Minibinder design against a Bacteroidaceae bleomycin resistance family protein

Target sequence: MTYQNLTPNLMVADVAKTIEYYEKVLGFETIMSVPCDEKLVFAIVQSNNIMLMFQDEQSLKAEYPQLAECDYKAGLTLYIHVDNILSLYEQLKNQARIVKELHTTFYGSQDFVIEDCNNYILTFSQDK

Starting binder sequence: MSEEEKKKKQREFFRALRQLGTQFSYAFPKLLANLGASDKKKAKKEMKKEMQKAEKKIRKKYEQ

Co-folded model of the target and the binder:
């Protein structure tokens, strides 16, 4: 047996605002959005080979009652390998909430960290 | 339709949507890797259309 793929489904308070942030700030493209009663409840965004799904908090907690008892927003972070991290950092440094400035890690990569519009922590990294 | 049946259909709807998204996230980058720049743009457009069609089919199945 081998694992073939992984696609995160992140719980968010406002799907429409989340995809707007990922499009305008992070340069992702929305490839699906799903309304319910004129409010988006699910969406998928993509950039090249990276795909993320977002689902409305109420809908996701109803689907998995196990999620109702915990605050999951602090329990997951994302690590995203990028090309041209200097360009990305220059683009984001005044548009995103920077948690950790651009720096060189002990193993030689260049990293920086942001907090997205839902308080998810995203680390961007480029190897030497 | 009972409240329990509505909740079950809603859960199955979201499971189908996530399954569709995961299938495309796995298959589509491999398809694109063999294409030139203009063909990639065309393939992305067609993929979005196919995703929208699939979502509509899933919605119809679980709304009834």
């Amino acid at each position: 047996m081998t694992y073939q793929n992984l696609t995160p489904n992140l719980m968010v308070a406002d799907v429409a605002k989340t995809i707007e942030y990922y499009e305008k700030v992070l340069g992702f493209e929305t490839i699906m959005s799903v309304p319910c009663d004129e409010k988006l409840v699910f969406a998928i965004v993509q950039s090249n080979n990276i795909m993320l799904m977002f689902q409305d908090e109420q809908s996701l907690k109803a689907e998995y009652p196990q999620l109702a008892e915990c605050d999951y927003k602090a329990g997951l972070t994302l690590y995203i390998h990028v090309d041209n991290i200097l360009s990305l950092y220059e683009q984001l440094k005044n548009q995103a909430r920077i948690v950790k400035e651009l720096h060189t890690t002990f193993y030689g990569s260049q990293d920086f960290v942001i907090e997205d519009c839902n308080n998810y922590i995203l680390t961007f990294s480029q190897d030497k | 339709m009972s409240e329990e049946e509505k909740k079950k259909k809603q859960r199955e709807f979201f499971r189908a949507l996530r399954q569709l998204g995961t299938q495309f996230s796995y298959a589509f980058p491999k398809l694109l890797a063999n294409l030139g720049a203009s063909d990639k743009k065309k393939a992305k457009k067609e993929m979005k259309k196919e995703m929208q069609k699939a979502e509509k089919k899933i919605r119809k199945k679980y709304e009834q």

All structures and outcomes described here are model predictions, and none is an experimental measurement.

Candidate 1. The replacement M51->F, in the binder's second helix, is predicted to destabilize the complex severely. The original methionine rests against target M32, whereas the variant has no reliably modelled binding position. A rigid aromatic ring may fit poorly in a space that a flexible chain can adapt to. The starting binder remains the working design.

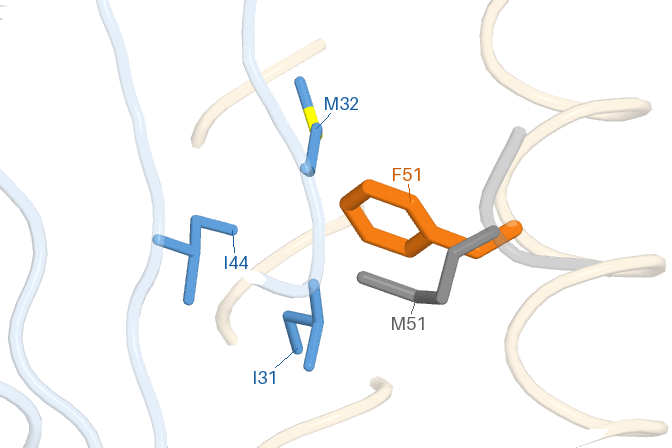
Binder M51->F near target I31, M32 and I44, with the old side chain in gray, the new one in orange and target residues in blue. Throughout, dashed lines are the polar contacts of just the one model drawn; the text counts only contacts that most of the models share.

Candidate 2. With R11->E and T22->I in the first helix, the binder is far less likely to bind, by the model. Binder R11 lies against target E63, and T22 only grazes target N5, T7 and M53. The model cannot place the variant with confidence. Putting an acid beside E63 could cause repulsion, and isoleucine removes a hydroxyl near polar residues, but the two effects cannot be separated. Neither replacement is kept.

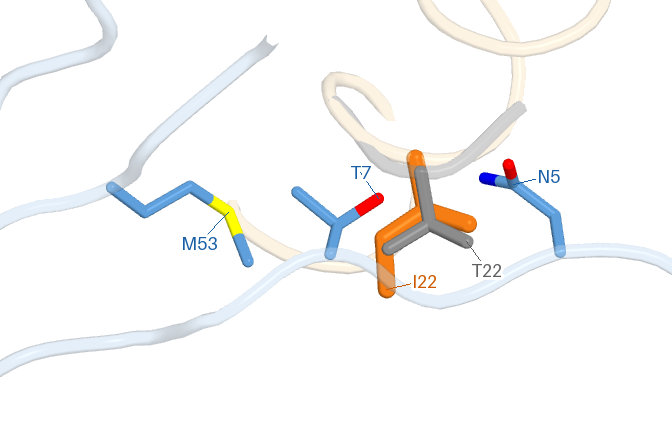
Binder T22->I, overlaid on the earlier design's pose, with target N5, T7 and M53.

Candidate 3. M51->L and E55->S are made together in the second helix, and the modelled interface improves. Binder L51 keeps the contact with target M32 and adds I31. The shorter S55 stays on M32 but no longer reaches V34. Elsewhere, binder Q52 hydrogen-bonds to the backbone of target S33 and binder R59 settles against target P35, while binder L20 leaves M32. This greasy patch plausibly suits leucine and the removal of a charge, though neither replacement can take sole credit. Both enter the working design.

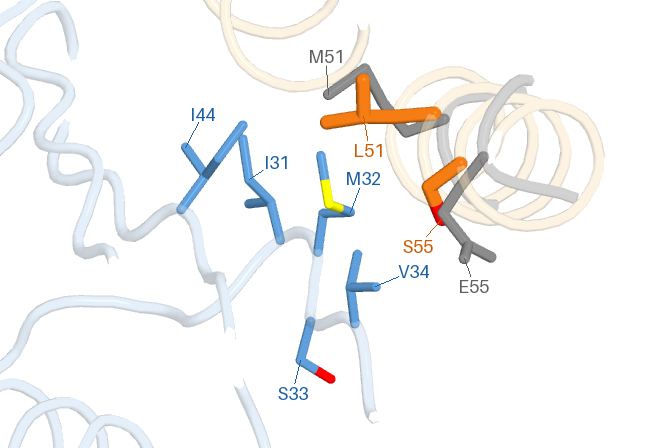
Binder M51->L and E55->S with target I31, M32, S33, V34 and I44.

Candidate 4. The pair F24->Y and P29->N, in the first helix, is predicted to boost binding. Binder Y24 preserves the ring's packing on target I31 and M51, and now also touches and hydrogen-bonds to Q46. Binder P29 has no consistent partner in the working design, while N29 lies against target N49 and bonds to its backbone. Binder T22 gains a hydrogen bond to target T7, and the backbone bond of binder Q52 moves from target S33 to I31. Binder F28 loses target Q46, and binder R59 loses its bond to target P35. The added polar pairings probably outweigh these losses. Both replacements are carried forward.

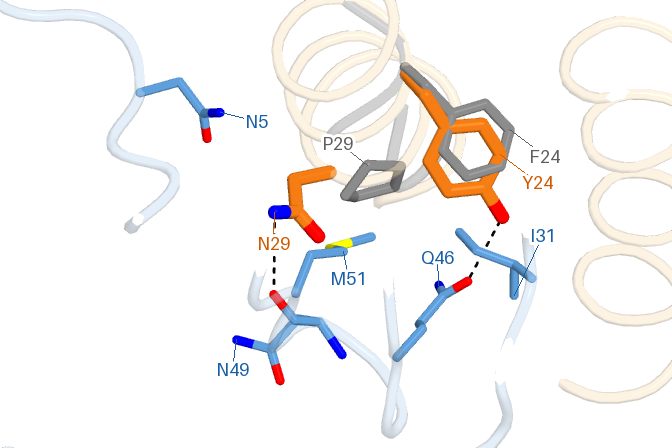
Binder F24->Y and P29->N with target N5, I31, Q46, N49 and M51.

Candidate 5. Combining Q10->K with R18->K in the first helix makes the modelled interface deteriorate sharply. Binder Q10 scarcely reaches target S59. Binder R18 is far more involved, packing against target N9, F42 and M53, hydrogen-bonding to Q55 and forming a salt bridge with E63. No dependable pose emerges for the variant, so this candidate alone cannot show which lysine is responsible. The working design stays as it is.

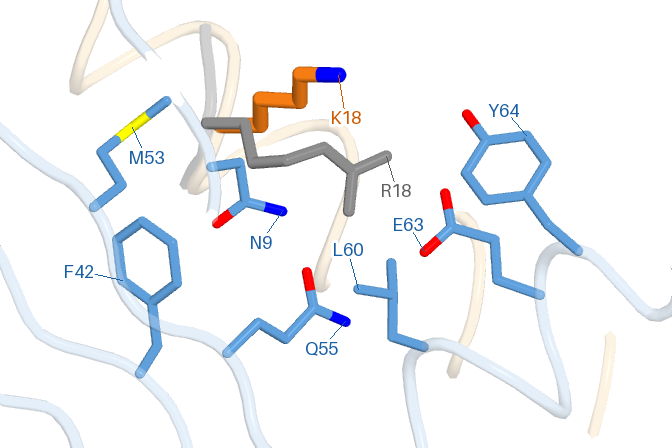
Binder R18->K, overlaid on the earlier design's pose, with target N9, F42, M53, Q55, L60, E63 and Y64.

Candidate 6. L17->R with Y24->F is predicted to diminish binding greatly. In the working design, binder L17 sits on the hydrophobic target residues V34 and F42, and Y24 hydrogen-bonds to target Q46. The variant's position on the target is uncertain. Arginine would bring a charge to a nonpolar surface, and phenylalanine lacks the hydroxyl for the Q46 bond, so either could contribute. Both are dropped.

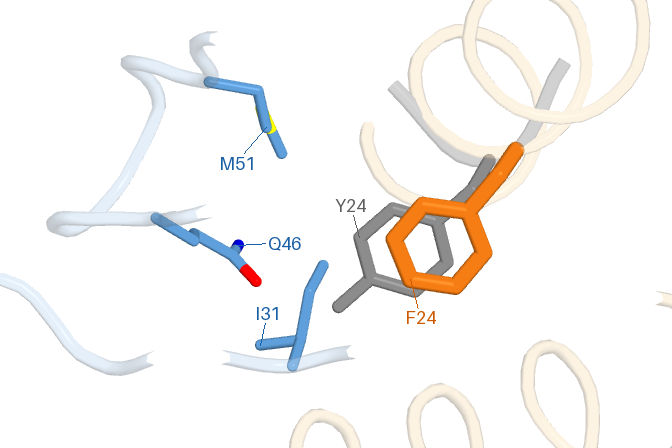
Binder Y24->F, overlaid on the earlier design's pose, with target I31, Q46 and M51.

Candidate 7. N29->L alone leaves the binder much less likely to bind, by the model. Leucine still touches target N49, but its side chain cannot hydrogen-bond to the backbone there. The bonds from binder T22 to target T7 and from binder Y24 to target Q46 also disappear, as does the packing of Y24 on target I31. New packing by binder F14, L20 and T22 does not compensate. The asparagine, which seems to hold this stretch of helix in register, is retained.

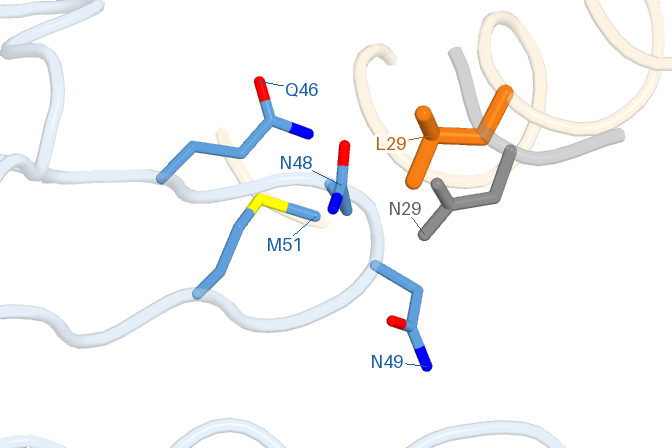
Binder N29->L with target Q46, N48, N49 and M51, the old binder being overlaid on the new pose.

Candidate 8. After F28->M in the first helix, the modelled interface deteriorates markedly. Binder F28 spans target N48 and M51, whereas methionine reaches only M51. Binder Y24 and N29 lose their packing on target Q46 and N49, respectively, and the salt bridge from binder K44 to target E29 breaks. Binder R59 does gain target V34. A broad, flat ring may support this edge of the interface better than a flexible chain. The replacement is discarded.

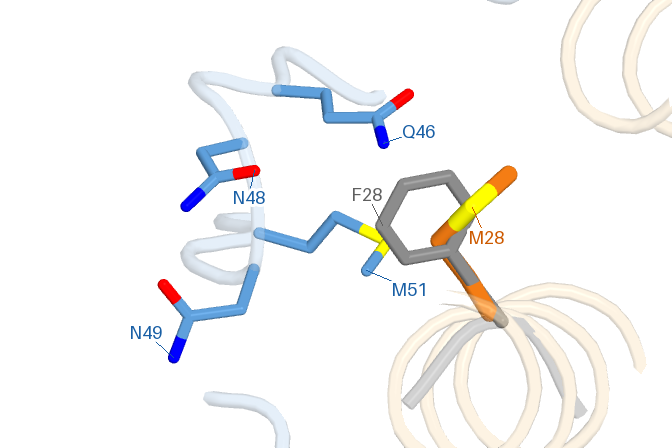
Binder F28->M with target Q46, N48, N49 and M51.

Candidate 9. On its own, R18->K leaves predicted binding essentially unchanged. Lysine reproduces the arginine's packing on target N9, F42 and M53, its hydrogen bond to Q55 and its salt bridge with E63. Binder R15 picks up target E63, while binder S25 loses its packing on target T7. Either long, positively charged side chain appears to serve here, which points to Q10->K, or the combination, as the problem in candidate 5. The working design keeps R18.

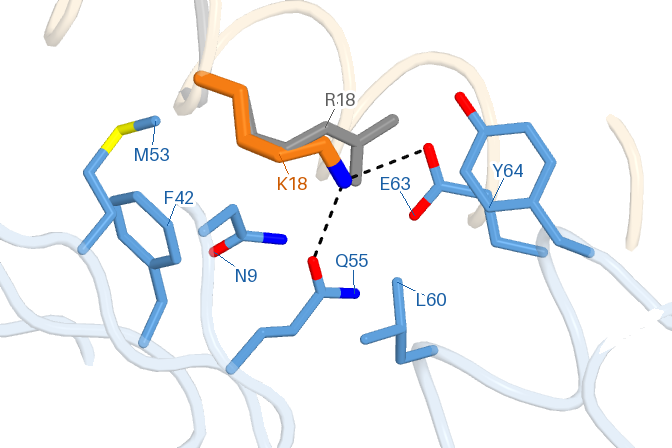
Binder R18->K with target N9, F42, M53, Q55, L60, E63 and Y64.

Candidate 10. Y26->R in the first helix and S55->Y in the second are together predicted to destabilize the complex. Binder Y26 lies across target Q4 and N5. Arginine keeps N5 but exchanges the packing on Q4 for a hydrogen bond. Binder Y55 extends from target M32 to V34, and binder R59 regains its bond to the backbone of target P35. Given these gains, the contacts do not readily explain the decline, although losing the ring at 26 may matter. Neither replacement is adopted.

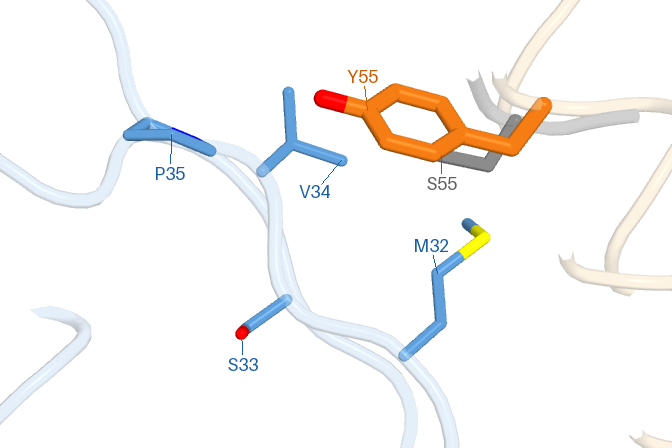
Binder S55->Y with target M32, S33, V34 and P35.

Candidate 11. With S55->F, the binder is about as likely to bind as the working design, by the model. The ring adds target V34 to the serine's contact with M32, but binder R59 loses its packing on target P35. Position 55 apparently accepts bulk without profiting from it. That casts some suspicion on Y26->R in candidate 10, although tyrosine at 55 is not tested alone. S55 stays.

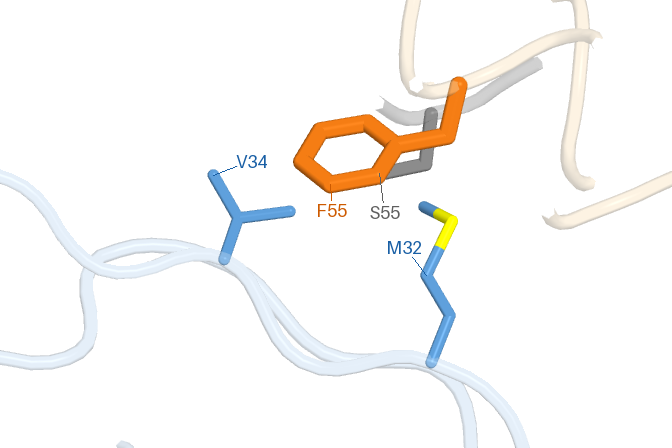
Binder S55->F with target M32 and V34.

Candidate 12. A steep drop in binding is predicted for F14->W in the first helix combined with K44->V in the second. Binder F14 nestles against target V41, Q55 and S59, and binder K44 forms a salt bridge with target E29. The model finds no convincing arrangement for the variant. Tryptophan may be too large for its site, and valine both removes the charge pair and favors helices less than lysine does. Both are set aside.

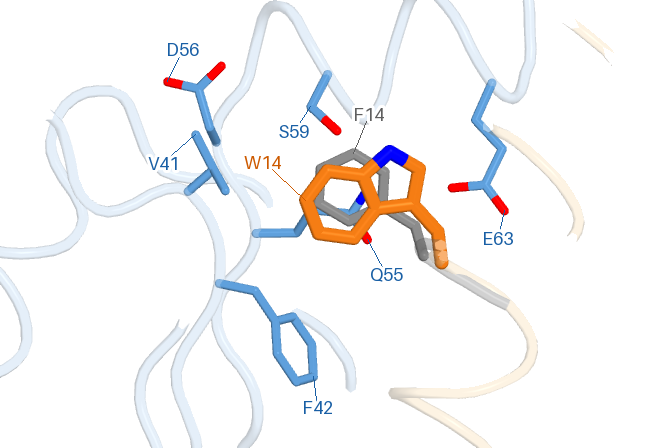
Binder F14->W with target V41, F42, Q55, D56, S59 and E63.

Candidate 13. The modelled interface deteriorates badly with L17->Y and R59->L. Binder Y17 keeps the leucine's contacts with target V34 and F42 and adds M32. In the second helix, binder R59 leans on target P35, whereas the shorter leucine only brushes V34 and P35. The cost could come from that lost reach or from fitting a larger, more polar residue at 17. The working design is unchanged.

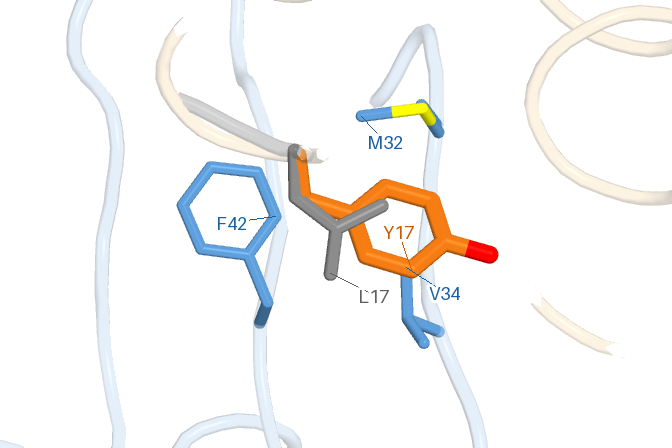
Binder L17->Y with target M32, V34 and F42.

Candidate 14. Y24->W is predicted to destabilize the complex strongly. Tryptophan still covers target I31 and M51 but neither touches nor bonds to Q46. Binder T22 loses its hydrogen bond to target T7, and binder S25 loses its bonds to target N5 and T7, with only new packing by binder T22 and F28 in return. The larger ring probably nudges the helix away from its polar partners. Y24 is kept.

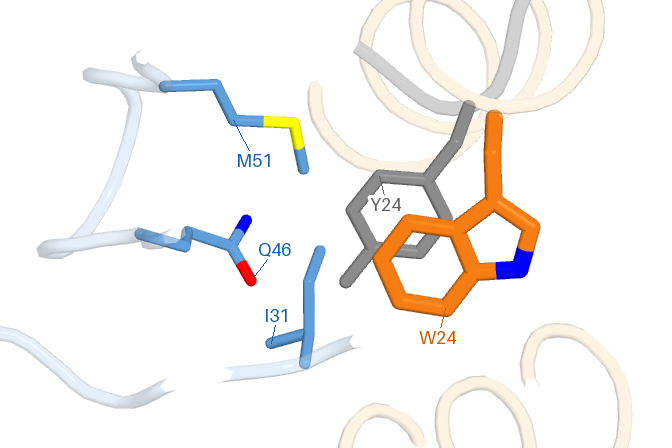
Binder Y24->W with target I31, Q46 and M51.

Candidate 15. G21->K and N29->Y, both in the first helix, make the binder far less likely to bind, by the model. Binder G21 faces target I44 and M53 with minimal contact, and binder N29 bonds to the backbone of target N49. The variant cannot be positioned reliably. There may be no room for lysine at 21, and candidate 7 already suggests that giving up N29 is costly. Neither is taken forward.

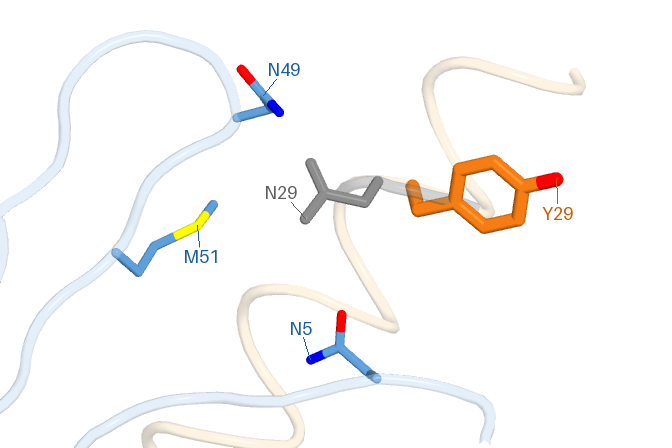
Binder N29->Y, overlaid on the earlier design's pose, with target N5, N49 and M51.

Candidate 16. F28->Y is predicted to stabilize the complex. Tyrosine maintains the ring's contacts with target N48 and M51 and extends to N49. No new hydrogen bond appears, so the benefit may come from fuller coverage of this asparagine loop by a ring with a polar tip. The need for a ring fits the methionine result in candidate 8. Y28 joins the working design.

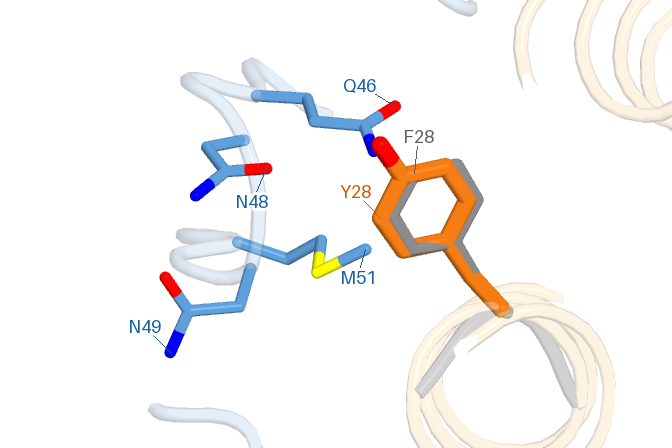
Binder F28->Y with target Q46, N48, N49 and M51.

Candidate 17. When R18->K is paired with S25->I, the modelled interface deteriorates severely. Binder K18 keeps most of the arginine's partners but loses target N9 and Y64. Binder I25 packs on target Q46 and M51, giving up the serine's hydrogen bonds to N5 and T7. Binder T22, Y24 and Y26 also lose contacts, while binder F14 and R15 gain some. Since R18->K is neutral in candidate 9, the isoleucine is the likelier cause. Both are rejected.

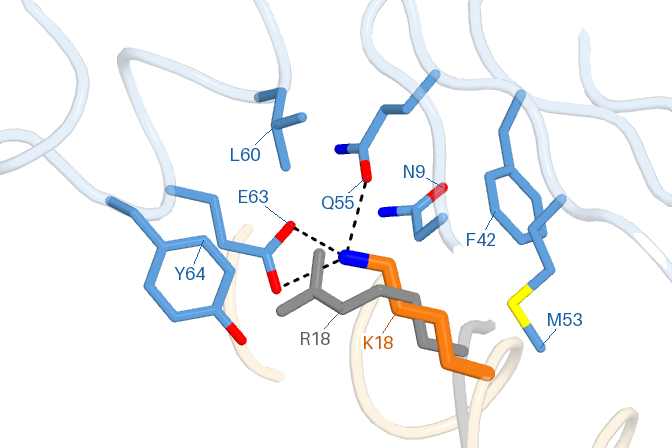
Binder R18->K with target N9, F42, M53, Q55, L60, E63 and Y64.

Candidate 18. Together, S25->I and Y26->D are predicted to diminish binding substantially. Binder I25 again lacks the bonds to target N5 and T7. Binder D26 hydrogen-bonds to N5 but forfeits the ring's packing on target Q4 and N5. Binder T22 loses its bond to target T7, and binder Y24 and Y28 come off target M51, losses that new packing by binder F14 and L20 does not offset. The resemblance to candidate 17 suggests that position 25 needs a small, polar side chain, although the aspartate may add to the damage. The working design stands.

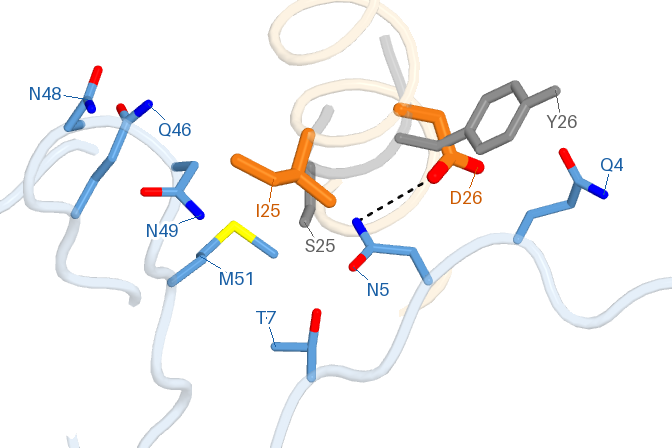
Binder S25->I and Y26->D with target Q4, N5, T7, Q46, N48, N49 and M51.

Candidate 19. Q10->K by itself leaves the binder much less likely to bind, by the model. Binder Q10 has only a glancing contact with target S59, yet the variant has no trustworthy pose. The contacts do not explain this. The replacement is enough to account for the outcome of candidate 5, and Q10 is retained.

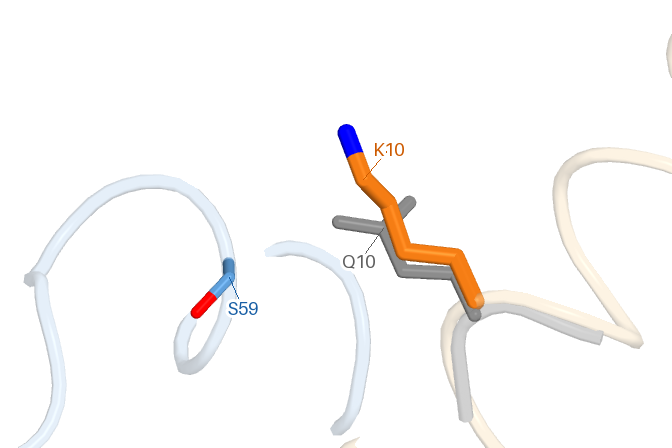
Binder Q10->K, overlaid on the earlier design's pose, with target S59.

The best design overall is candidate 16, which carries F24->Y, F28->Y, P29->N, M51->L and E55->S. It is predicted to be far more likely to bind than the starting binder, and its interface is modelled with confidence.

Final binder sequence: MSEEEKKKKQREFFRALRQLGTQYSYAYNKLLANLGASDKKKAKKEMKKELQKASKKIRKKYEQ

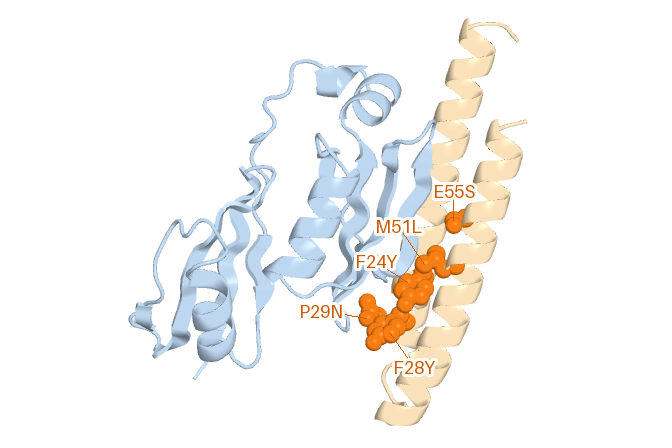
The final complex, with the target in pale blue, the binder in pale orange and side chains that differ from the start as orange spheres.

For this target, the predictions favor a first helix that combines hydrophobic packing with well-placed hydrogen bonds. Binder F14 and L17 cover the surface around target V34, V41 and F42, and a long, positive residue at binder 18, arginine or lysine, reaches target Q55 and E63. Further along, the small hydroxyl residues T22 and S25 pair with target T7, and S25 also with N5. Binder Y26 lies over target Q4 and N5. The clearest single-position preferences are for tyrosine at binder 24, bonding to target Q46, tyrosine at 28, against target N48, N49 and M51, and asparagine at 29, bonding to the backbone of target N49.

On the second helix, the predictions favor leucine at binder 51 against target I31 and M32, with serine or phenylalanine about equally acceptable at 55. Binder K44 and K48 pair with target E29, Q52 bonds to the backbone of target I31, and R59 rests on target V34 and P35, though none of these is tested alone.

The replacements to avoid, by the model, are lysine at binder 10, tryptophan at 24, methionine at 28, leucine at 29 and phenylalanine at 51. Isoleucine at 25 is also suspect, as are charged residues at 17, 21 and 26 and an acid at 11, but that evidence comes only from paired replacements. Across these candidates, the predictions generally favor preserving the hydrogen bonds made by binder positions 22 to 29 over trading them for extra hydrophobic bulk.